A phenylalanine on a loop, followed by two prolines, gives this site on an adenylate cyclase from unclassified Bacillota a distinctly nonpolar patch. Beside it lies a helix bearing an aspartate and a histidine. The structures and binding verdicts here come from computed models of the interface, and no experiment supports them.

The target sequence, possibly one domain of the enzyme: MKENLEIELKCLLTHDQFECLLQKMNFSMPKIQVNTYYDTPFHDLQKRHWMCRIREVKNKYEFTLKTPGDGGLNEFECSLDEHNIHDPMILDLFAHSNIFPPLEPLGKTTTHRRKFVDEFGEWCLDFNEFDGFSDFEVEYELFEYLPEAQQRFTEVLKSCDVEYKQAKTKFERMLTYKKKIVD

The starting minibinder, 63 residues long: MFREFTEPEIRIREAYVEALQDILRRFPGLFSDPEVVRIRRARLAALFEAFEALLEEERRRRR

Modelled complex:
Amino acid sequence: MKENLEIELKCLLTHDQFECLLQKMNFSMPKIQVNTYYDTPFHDLQKRHWMCRIREVKNKYEFTLKTPGDGGLNEFECSLDEHNIHDPMILDLFAHSNIFPPLEPLGKTTTHRRKFVDEFGEWCLDFNEFDGFSDFEVEYELFEYLPEAQQRFTEVLKSCDVEYKQAKTKFERMLTYKKKIVD
Amino acid sequence: MFREFTEPEIRIREAYVEALQDILRRFPGLFSDPEVVRIRRARLAALFEAFEALLEEERRRRR
């Protein structure tokens, strides 16, 4: 189990802005990430403002738990041998927080992610698919906080007519989109 | 949408939770000695398998 504090900048894009940014750096070919989000039938995670998911990329699985922290999110990650939300490691982790199975899928998202790494961090240029919705997003995951990195992010965004506005998480957006379908 | 638990399913889950808490009392600490962690997780896995089997049997009876 790996714990860390996530330092990342993110912004939603129009399709034209996405295409512009795609031309600004040598982004990789896209890799498909499938994220399945989970909670208990009693919404134990949502009540605490916790999020957990299993992410699959090319038959490799990663469990992620995000919890509120001072000034950001605490992120706990571990590799899984298979797509199993009830892996003993996950059962153990949740039991110590009085969260008990079963955990059930809340929803699934698919992200087509392109990456580019520079001296300050990793850029991700994402096309995200949700049930009935899609969006485009750029993220900059910093190795460490440096004012120069934030300035670079803003300058690259400006070059494609993007006004930086911190985006909601993919999980938050998934929940929002689900509410629109139910109406 | 999460499916609501029936009364028998709630009782099965309550028994599972009680047994799980006993395991944690006997093998405490999320980041304890690796051998303790290994034993605890092996027991949690076995207990979860039993829970799943009981839940599946109960759901089969309702069909």

The binder's N-terminal loop lies against the target around Pro41. Its first helix covers target Phe100 and Pro101, whose backbone forms hydrogen bonds with binder Arg13. Its second helix meets the target helix carrying Asp92. Each trial mutates the current lead, the best design so far, which at first is the starting sequence.

## Trial 1: Positions 5 and 51

What does Phe5→Met + Phe51→Arg do, changing the binder's N-terminal loop and second helix together?

Prediction: The variant is far less likely to bind, by the model. Both rings originally rest on target prolines, Phe5 on Pro41 and Pro102, and Phe51 on Pro101 and Pro102. The variant cannot be placed reliably. A charged arginine plausibly suits this nonpolar surface poorly, but the mutations are not separated.

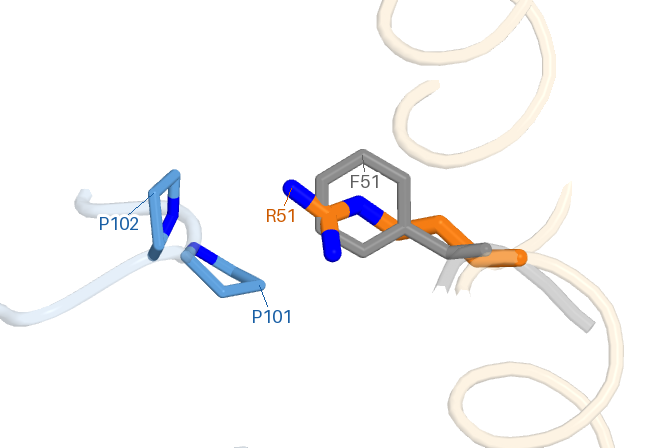
Phe51→Arg beside target Pro101 and Pro102, with the old side chain gray, the new one orange and target residues blue. These views use one predicted model apiece and draw its polar contacts as dashes; some don't hold up in repeat predictions, and the text doesn't count them.

## Trial 2: Position 44

How does the binder respond to Leu44→Asn in its second helix?

Prediction: Computed binding is greatly reduced. Leu44 lies against target Asp92, and with asparagine no dependable complex emerges. The two side chains are similar in size, which suggests that nonpolar packing or leucine's stronger preference for a helix matters here, even beside a charged residue.

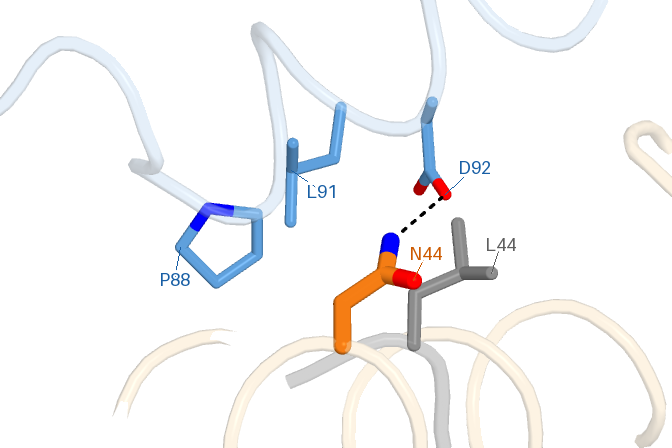
Leu44→Asn with target Pro88, Leu91 and Asp92.

## Trial 3: Positions 5 and 30

What follows from Phe5→Leu + Leu30→Phe, both in binder loops?

Prediction: The design is expected to bind much worse. Leu5 keeps target Pro41 and trades Pro102 for Phe42. Leu30 sits against target Asp92, Leu93 and His96, with a backbone hydrogen bond to His96, whereas Phe30 makes no lasting contact. Binder Arg40 also loses His96. The losses cluster around position 30, though this pair alone cannot assign the cause.

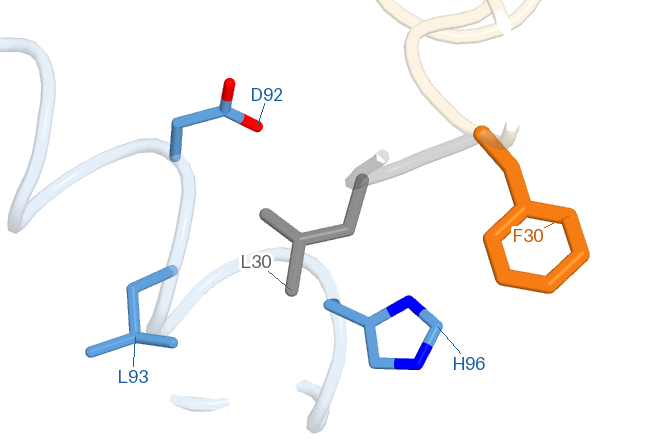
Leu30→Phe with target Asp92, Leu93 and His96.

## Trial 4: Positions 48 and 51

What if Phe48→Met + Phe51→Ile replaces two rings on the binder's second helix?

Prediction: Modelled binding is sharply reduced. Phe48 spans target His86, Leu91 and Pro101, while Phe51 covers Pro101 and Pro102. The variant has no trustworthy placement. Both replacements are nonpolar, so hydrophobicity alone seems insufficient, and at least one position may need a broad, flat ring.

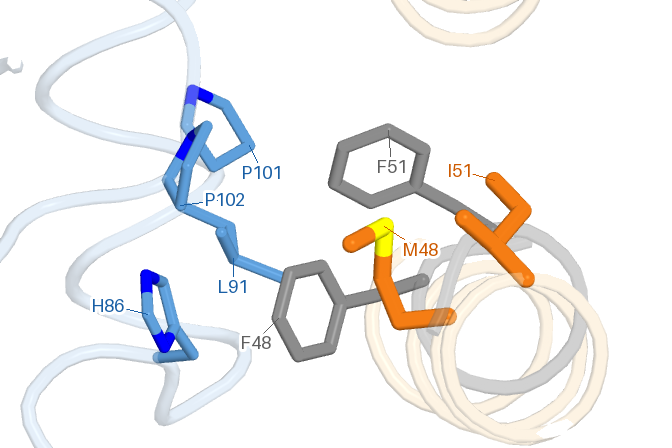
Phe48→Met + Phe51→Ile, overlaid on the earlier pose, with target His86, Leu91, Pro101 and Pro102.

## Trial 5: Positions 24 and 41

How does Leu24→Phe + Arg41→Glu, one mutation in each binder helix, fare?

Prediction: By the model, binding is much less likely. Leu24 touches target Ala95, and Arg41 lies along Pro88 and Met89 while forming a salt bridge with Asp92. The new contacts are too uncertain to read. Glutamate would put a negative charge near Asp92, a plausible penalty, but the added bulk at position 24 could also contribute.

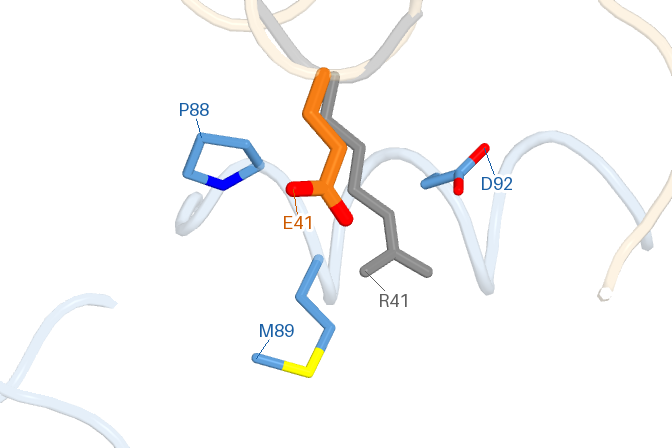
Arg41→Glu, overlaid on the earlier pose, with target Pro88, Met89 and Asp92.

## Trial 6: Position 30

What does Leu30→Phe do by itself, in the loop between the binder's helices?

Prediction: The variant is predicted to bind far worse. Where leucine fits against target Asp92, Leu93 and His96, phenylalanine leaves the model without a convincing arrangement. This mutation is therefore enough to cause a drop like that in trial 3.

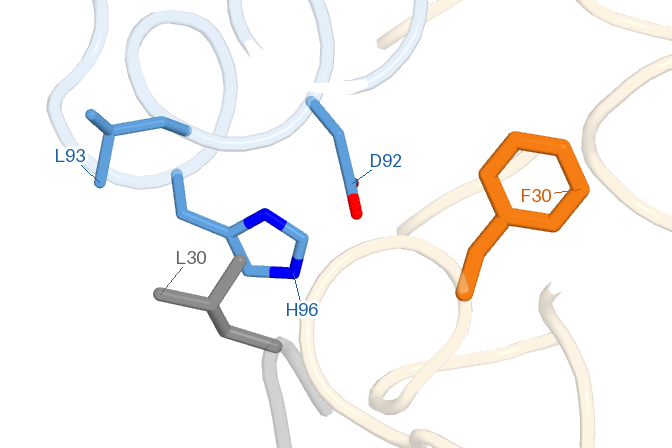
Leu30→Phe, overlaid on the earlier pose, with target Asp92, Leu93 and His96.

## Trial 7: Positions 29 and 48

What comes of Gly29→Lys + Phe48→Tyr, in the binder's connecting loop and second helix?

Prediction: Computed binding is reduced. Position 29 only grazes target His96, before and after. Tyr48 keeps the packing against target His86, Leu91 and Pro101 and adds a hydrogen bond to His86, while binder Pro28 gains a backbone hydrogen bond to His96. These contacts do not explain the decline, and they show that extra hydrogen bonds need not improve a design.

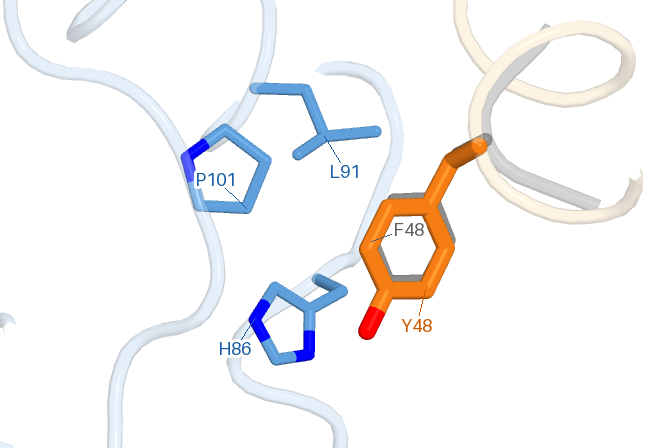
Phe48→Tyr with target His86, Leu91 and Pro101.

## Trial 8: Positions 2 and 41

What happens with Phe2→Asn + Arg41→Lys, near the binder's N-terminus and in its second helix?

Prediction: The model makes this design far less likely to bind. Phe2 nestles among target Asp39, Thr40, Pro41, His43 and Leu106, but Asn2 finds no stable partner. Lys41 still reaches target Pro88 and Met89, yet lacks the Asp92 salt bridge despite its positive charge. Binder Arg40 also loses His96, and Ala45 loses Pro88. Either mutation could be responsible.

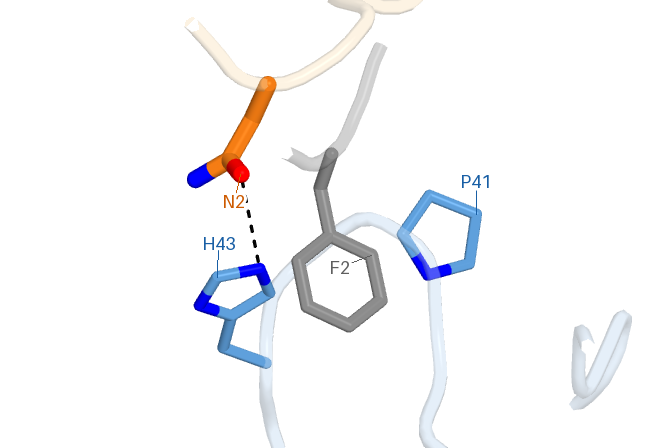
Phe2→Asn with target Pro41 and His43, the old binder overlaid on the new pose.

## Trial 9: Positions 5 and 20

Where does Phe5→Ala + Leu20→His, in the N-terminal loop and first helix, leave the binder?

Prediction: It is expected to bind much worse. Ala5 gives up target Pro41 and Pro102, and nearby binder Phe2 loses Asp39, Thr40 and Leu106. His20 retains leucine's partners, target Ala95 and Phe100. A loosened loop and a polar ring on a nonpolar patch are both possible causes.

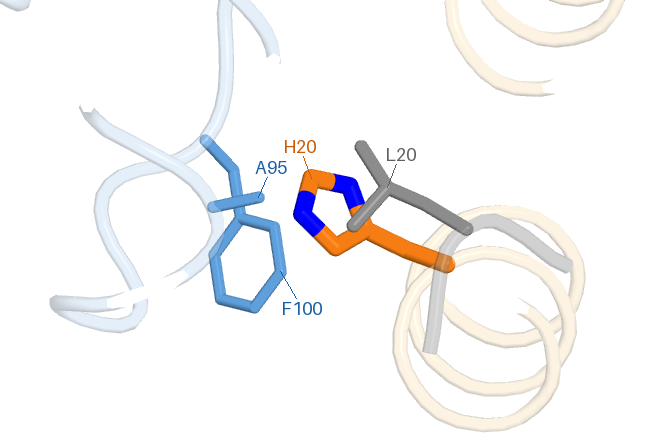
Leu20→His with target Ala95 and Phe100.

## Trial 10: Positions 30 and 40

What is the effect of Leu30→His + Arg40→Ser, in the binder's connecting loop and second helix?

Prediction: Modelled binding is greatly reduced. Both original residues touch target Asp92 and His96, and Arg40 forms a salt bridge with Asp92. The variant's position is uncertain. Short, neutral serine cannot replace that bridge, although its effect is not separable from the histidine's.

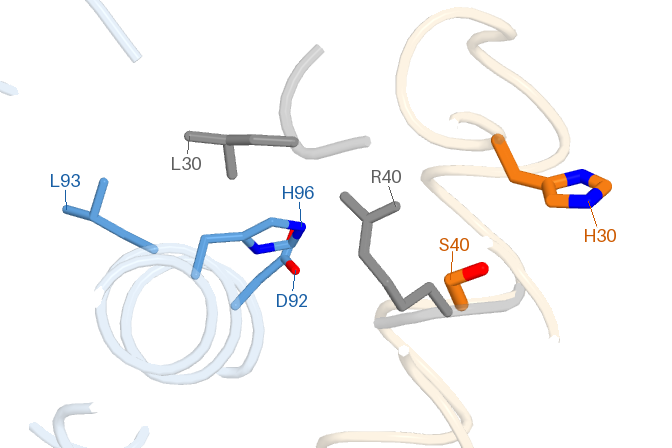
Leu30→His + Arg40→Ser, overlaid on the earlier pose, with target Asp92, Leu93 and His96.

## Trial 11: Position 5

How does Phe5→Leu behave alone in the binder's N-terminal loop?

Prediction: Computed binding is essentially unchanged, and the mutation is not kept. Leucine holds on to target Pro41 and Pro102 and also reaches Phe42. An aromatic ring thus appears optional here, which further points to Leu30→Phe as the problem in trial 3.

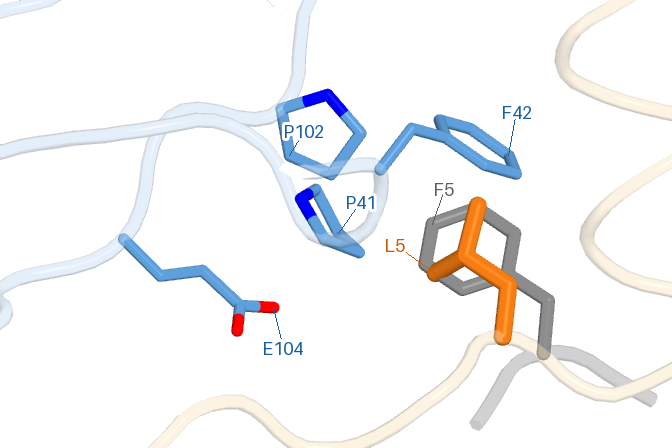
Phe5→Leu with target Pro41, Phe42, Pro102 and Glu104.

## Trial 12: Positions 1 and 5

What does Met1→Gln + Phe5→Trp do to the same binder loop?

Prediction: This design is predicted to bind better and becomes the current lead, carrying both mutations forward. Neither Met1 nor Gln1 touches the target consistently. Trp5, like phenylalanine, lies against target Pro41 and Pro102. Its larger ring may cover those prolines more fully, but neither mutation is tested alone, so the gain belongs to the pair.

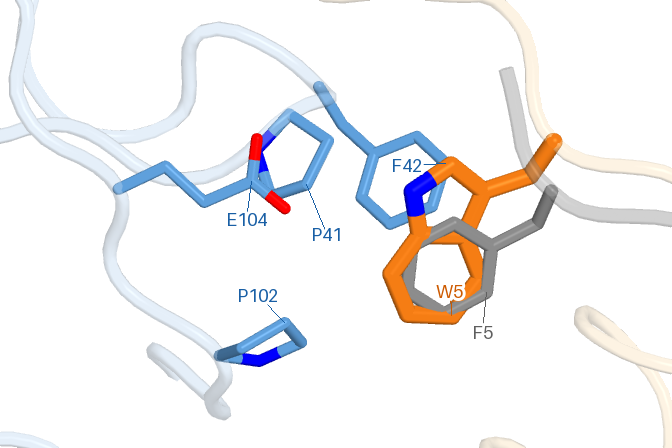
Phe5→Trp with target Pro41, Phe42, Pro102 and Glu104.

## Trial 13: Position 20

What if Leu20→Val shortens a side chain on the binder's first helix?

Prediction: Modelled binding is improved, and Val20 joins the current lead. Leucine touches target Ala95 and Phe100, while valine keeps only Phe100. Binder Gln21 loses Phe100, and binder Arg13 gains a salt bridge with target Asp44. The smaller, still nonpolar side chain may let the helix settle differently, so the benefit could arise away from the mutation.

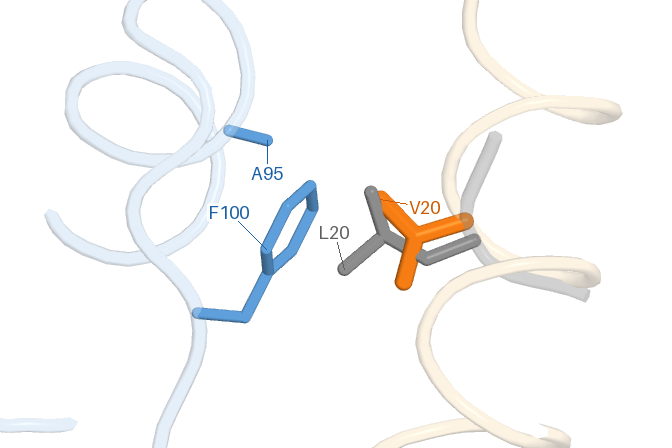
Leu20→Val with target Ala95 and Phe100.

## Trial 14: Positions 16 and 40

How does Tyr16→Arg + Arg40→Glu, altering the charge of both binder helices, turn out?

Prediction: Binding is far less likely than for the current lead, by the model. Tyr16 rests on target Pro101, and Arg40 pairs with Asp92 and touches His96. No reliable complex is found for the variant. Repulsion from Asp92 and the loss of a ring against proline are both reasonable explanations.

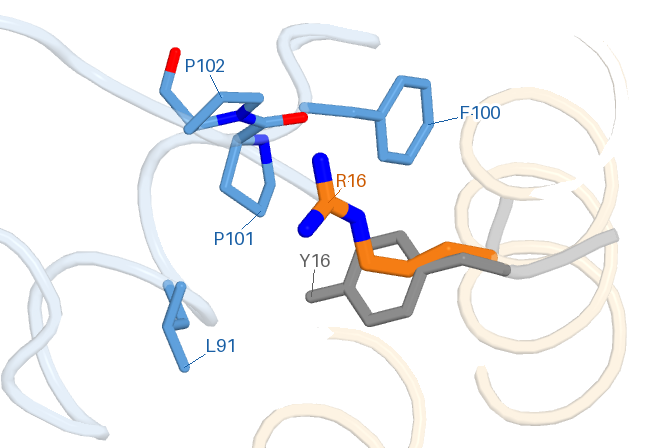
Tyr16→Arg, overlaid on the earlier pose, with target Leu91, Phe100, Pro101 and Pro102.

## Trial 15: An isomer at position 30

What follows when Leu30→Ile moves a side-chain branch in the binder's connecting loop?

Prediction: Expected binding stays about the same, so the current lead keeps leucine. Isoleucine retains target Leu93 and His96, but loses the Asp92 contact and the backbone hydrogen bond to His96. Those lost interactions seem dispensable in this design.

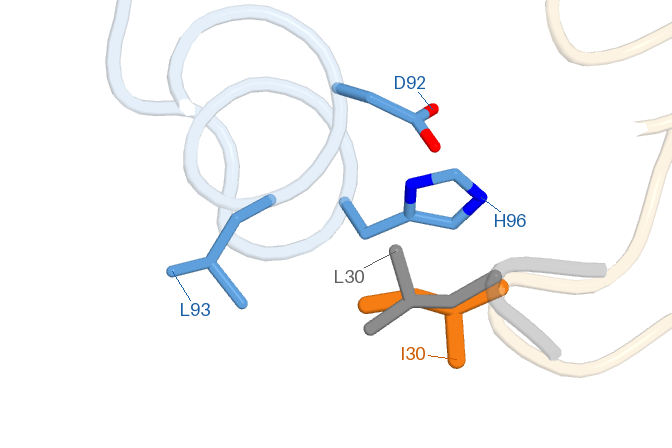
Leu30→Ile with target Asp92, Leu93 and His96.

## Trial 16: Position 29

What happens when Gly29→Asn adds a side chain to that binder loop?

Prediction: The model finds binding about as likely as before, and glycine stays. Either residue only brushes target His96. A backbone hydrogen bond to His96 passes from binder Leu30 to Pro28, perhaps an even exchange.

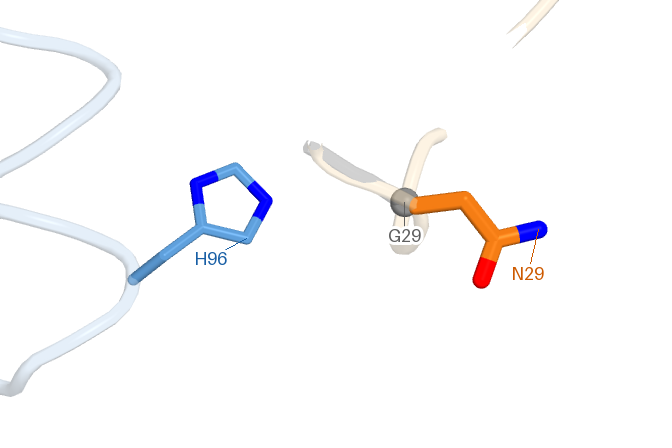
Gly29→Asn with target His96.

## Trial 17: Position 16

How does Tyr16→Lys fare on the binder's first helix?

Prediction: The variant is predicted to bind much worse. Tyrosine lies against target Pro101, and with lysine the model cannot settle on a placement. Aromatic faces pack well on proline, so a flexible, charged chain is probably a poor substitute, which also fits the arginine in trial 14.

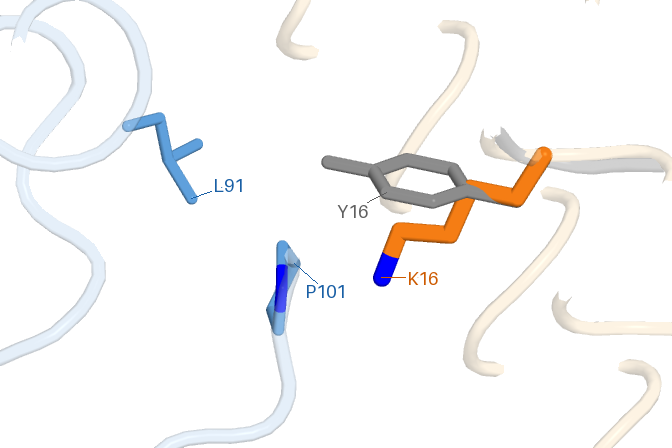
Tyr16→Lys, overlaid on the earlier pose, with target Leu91 and Pro101.

## Trial 18: Tyrosine at position 30

What does Leu30→Tyr do in the binder's connecting loop?

Prediction: Computed binding is roughly unchanged, and the current lead stands. Tyrosine preserves leucine's contacts with target Asp92, Leu93 and His96, including the backbone hydrogen bond, and extends to Phe76. Ring size alone therefore cannot explain the phenylalanine result. The hydroxyl may matter, or the mutations adopted since then, and the contacts do not settle which.

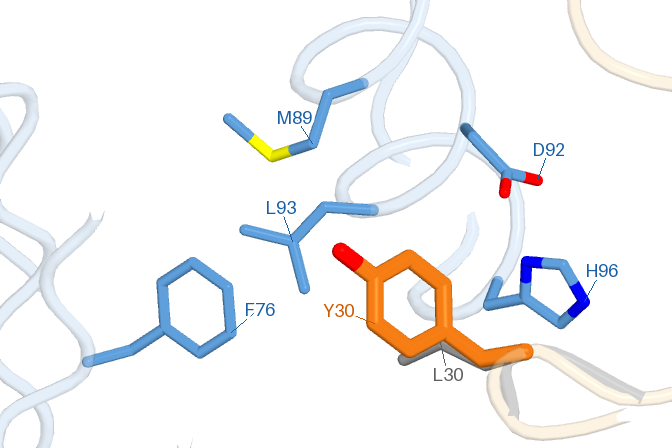
Leu30→Tyr with target Phe76, Met89, Asp92, Leu93 and His96.

## The resulting design

The best design overall comes from trial 13. It carries Met1→Gln + Phe5→Trp + Leu20→Val, has a confidently modelled interface and is predicted to bind better than the start.

Its sequence: QFREWTEPEIRIREAYVEAVQDILRRFPGLFSDPEVVRIRRARLAALFEAFEALLEEERRRRR

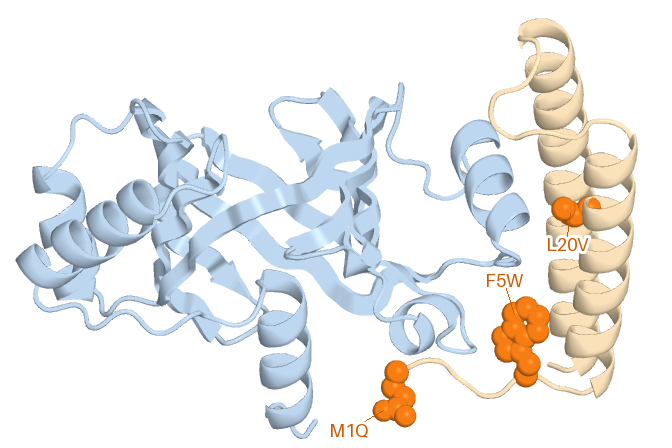
The whole final complex, with the target pale blue, the binder pale orange and the side chains that differ from the start as orange spheres.

For this target, the predictions favor nonpolar cover over Phe100, Pro101 and Pro102. Binder Tyr16, Phe48 and Phe51 supply rings against the prolines, though the last two are changed only alongside other mutations. Against Phe100, compact valine is preferred to leucine at binder position 20. Binder Arg13, never varied, ties this loop's backbone to target Asp44. Around target Pro41, the models favor keeping binder Phe2 and a sizeable nonpolar residue at position 5, where leucine matches phenylalanine and tryptophan is part of an improved pair.

Along the target helix, the predictions favor binder Arg40 and Arg41 as partners for Asp92, with Leu44 packed alongside. Binder position 30 accepts leucine, isoleucine or tyrosine against target Leu93 and His96 in the best design.

The clearest binder substitutions to avoid are Lys16, Asn44 and, at least in the starting design, Phe30. With less certainty, since the evidence comes from paired mutations, the predictions also argue against replacing the arginines facing Asp92 or removing the rings at binder positions 2, 48 and 51.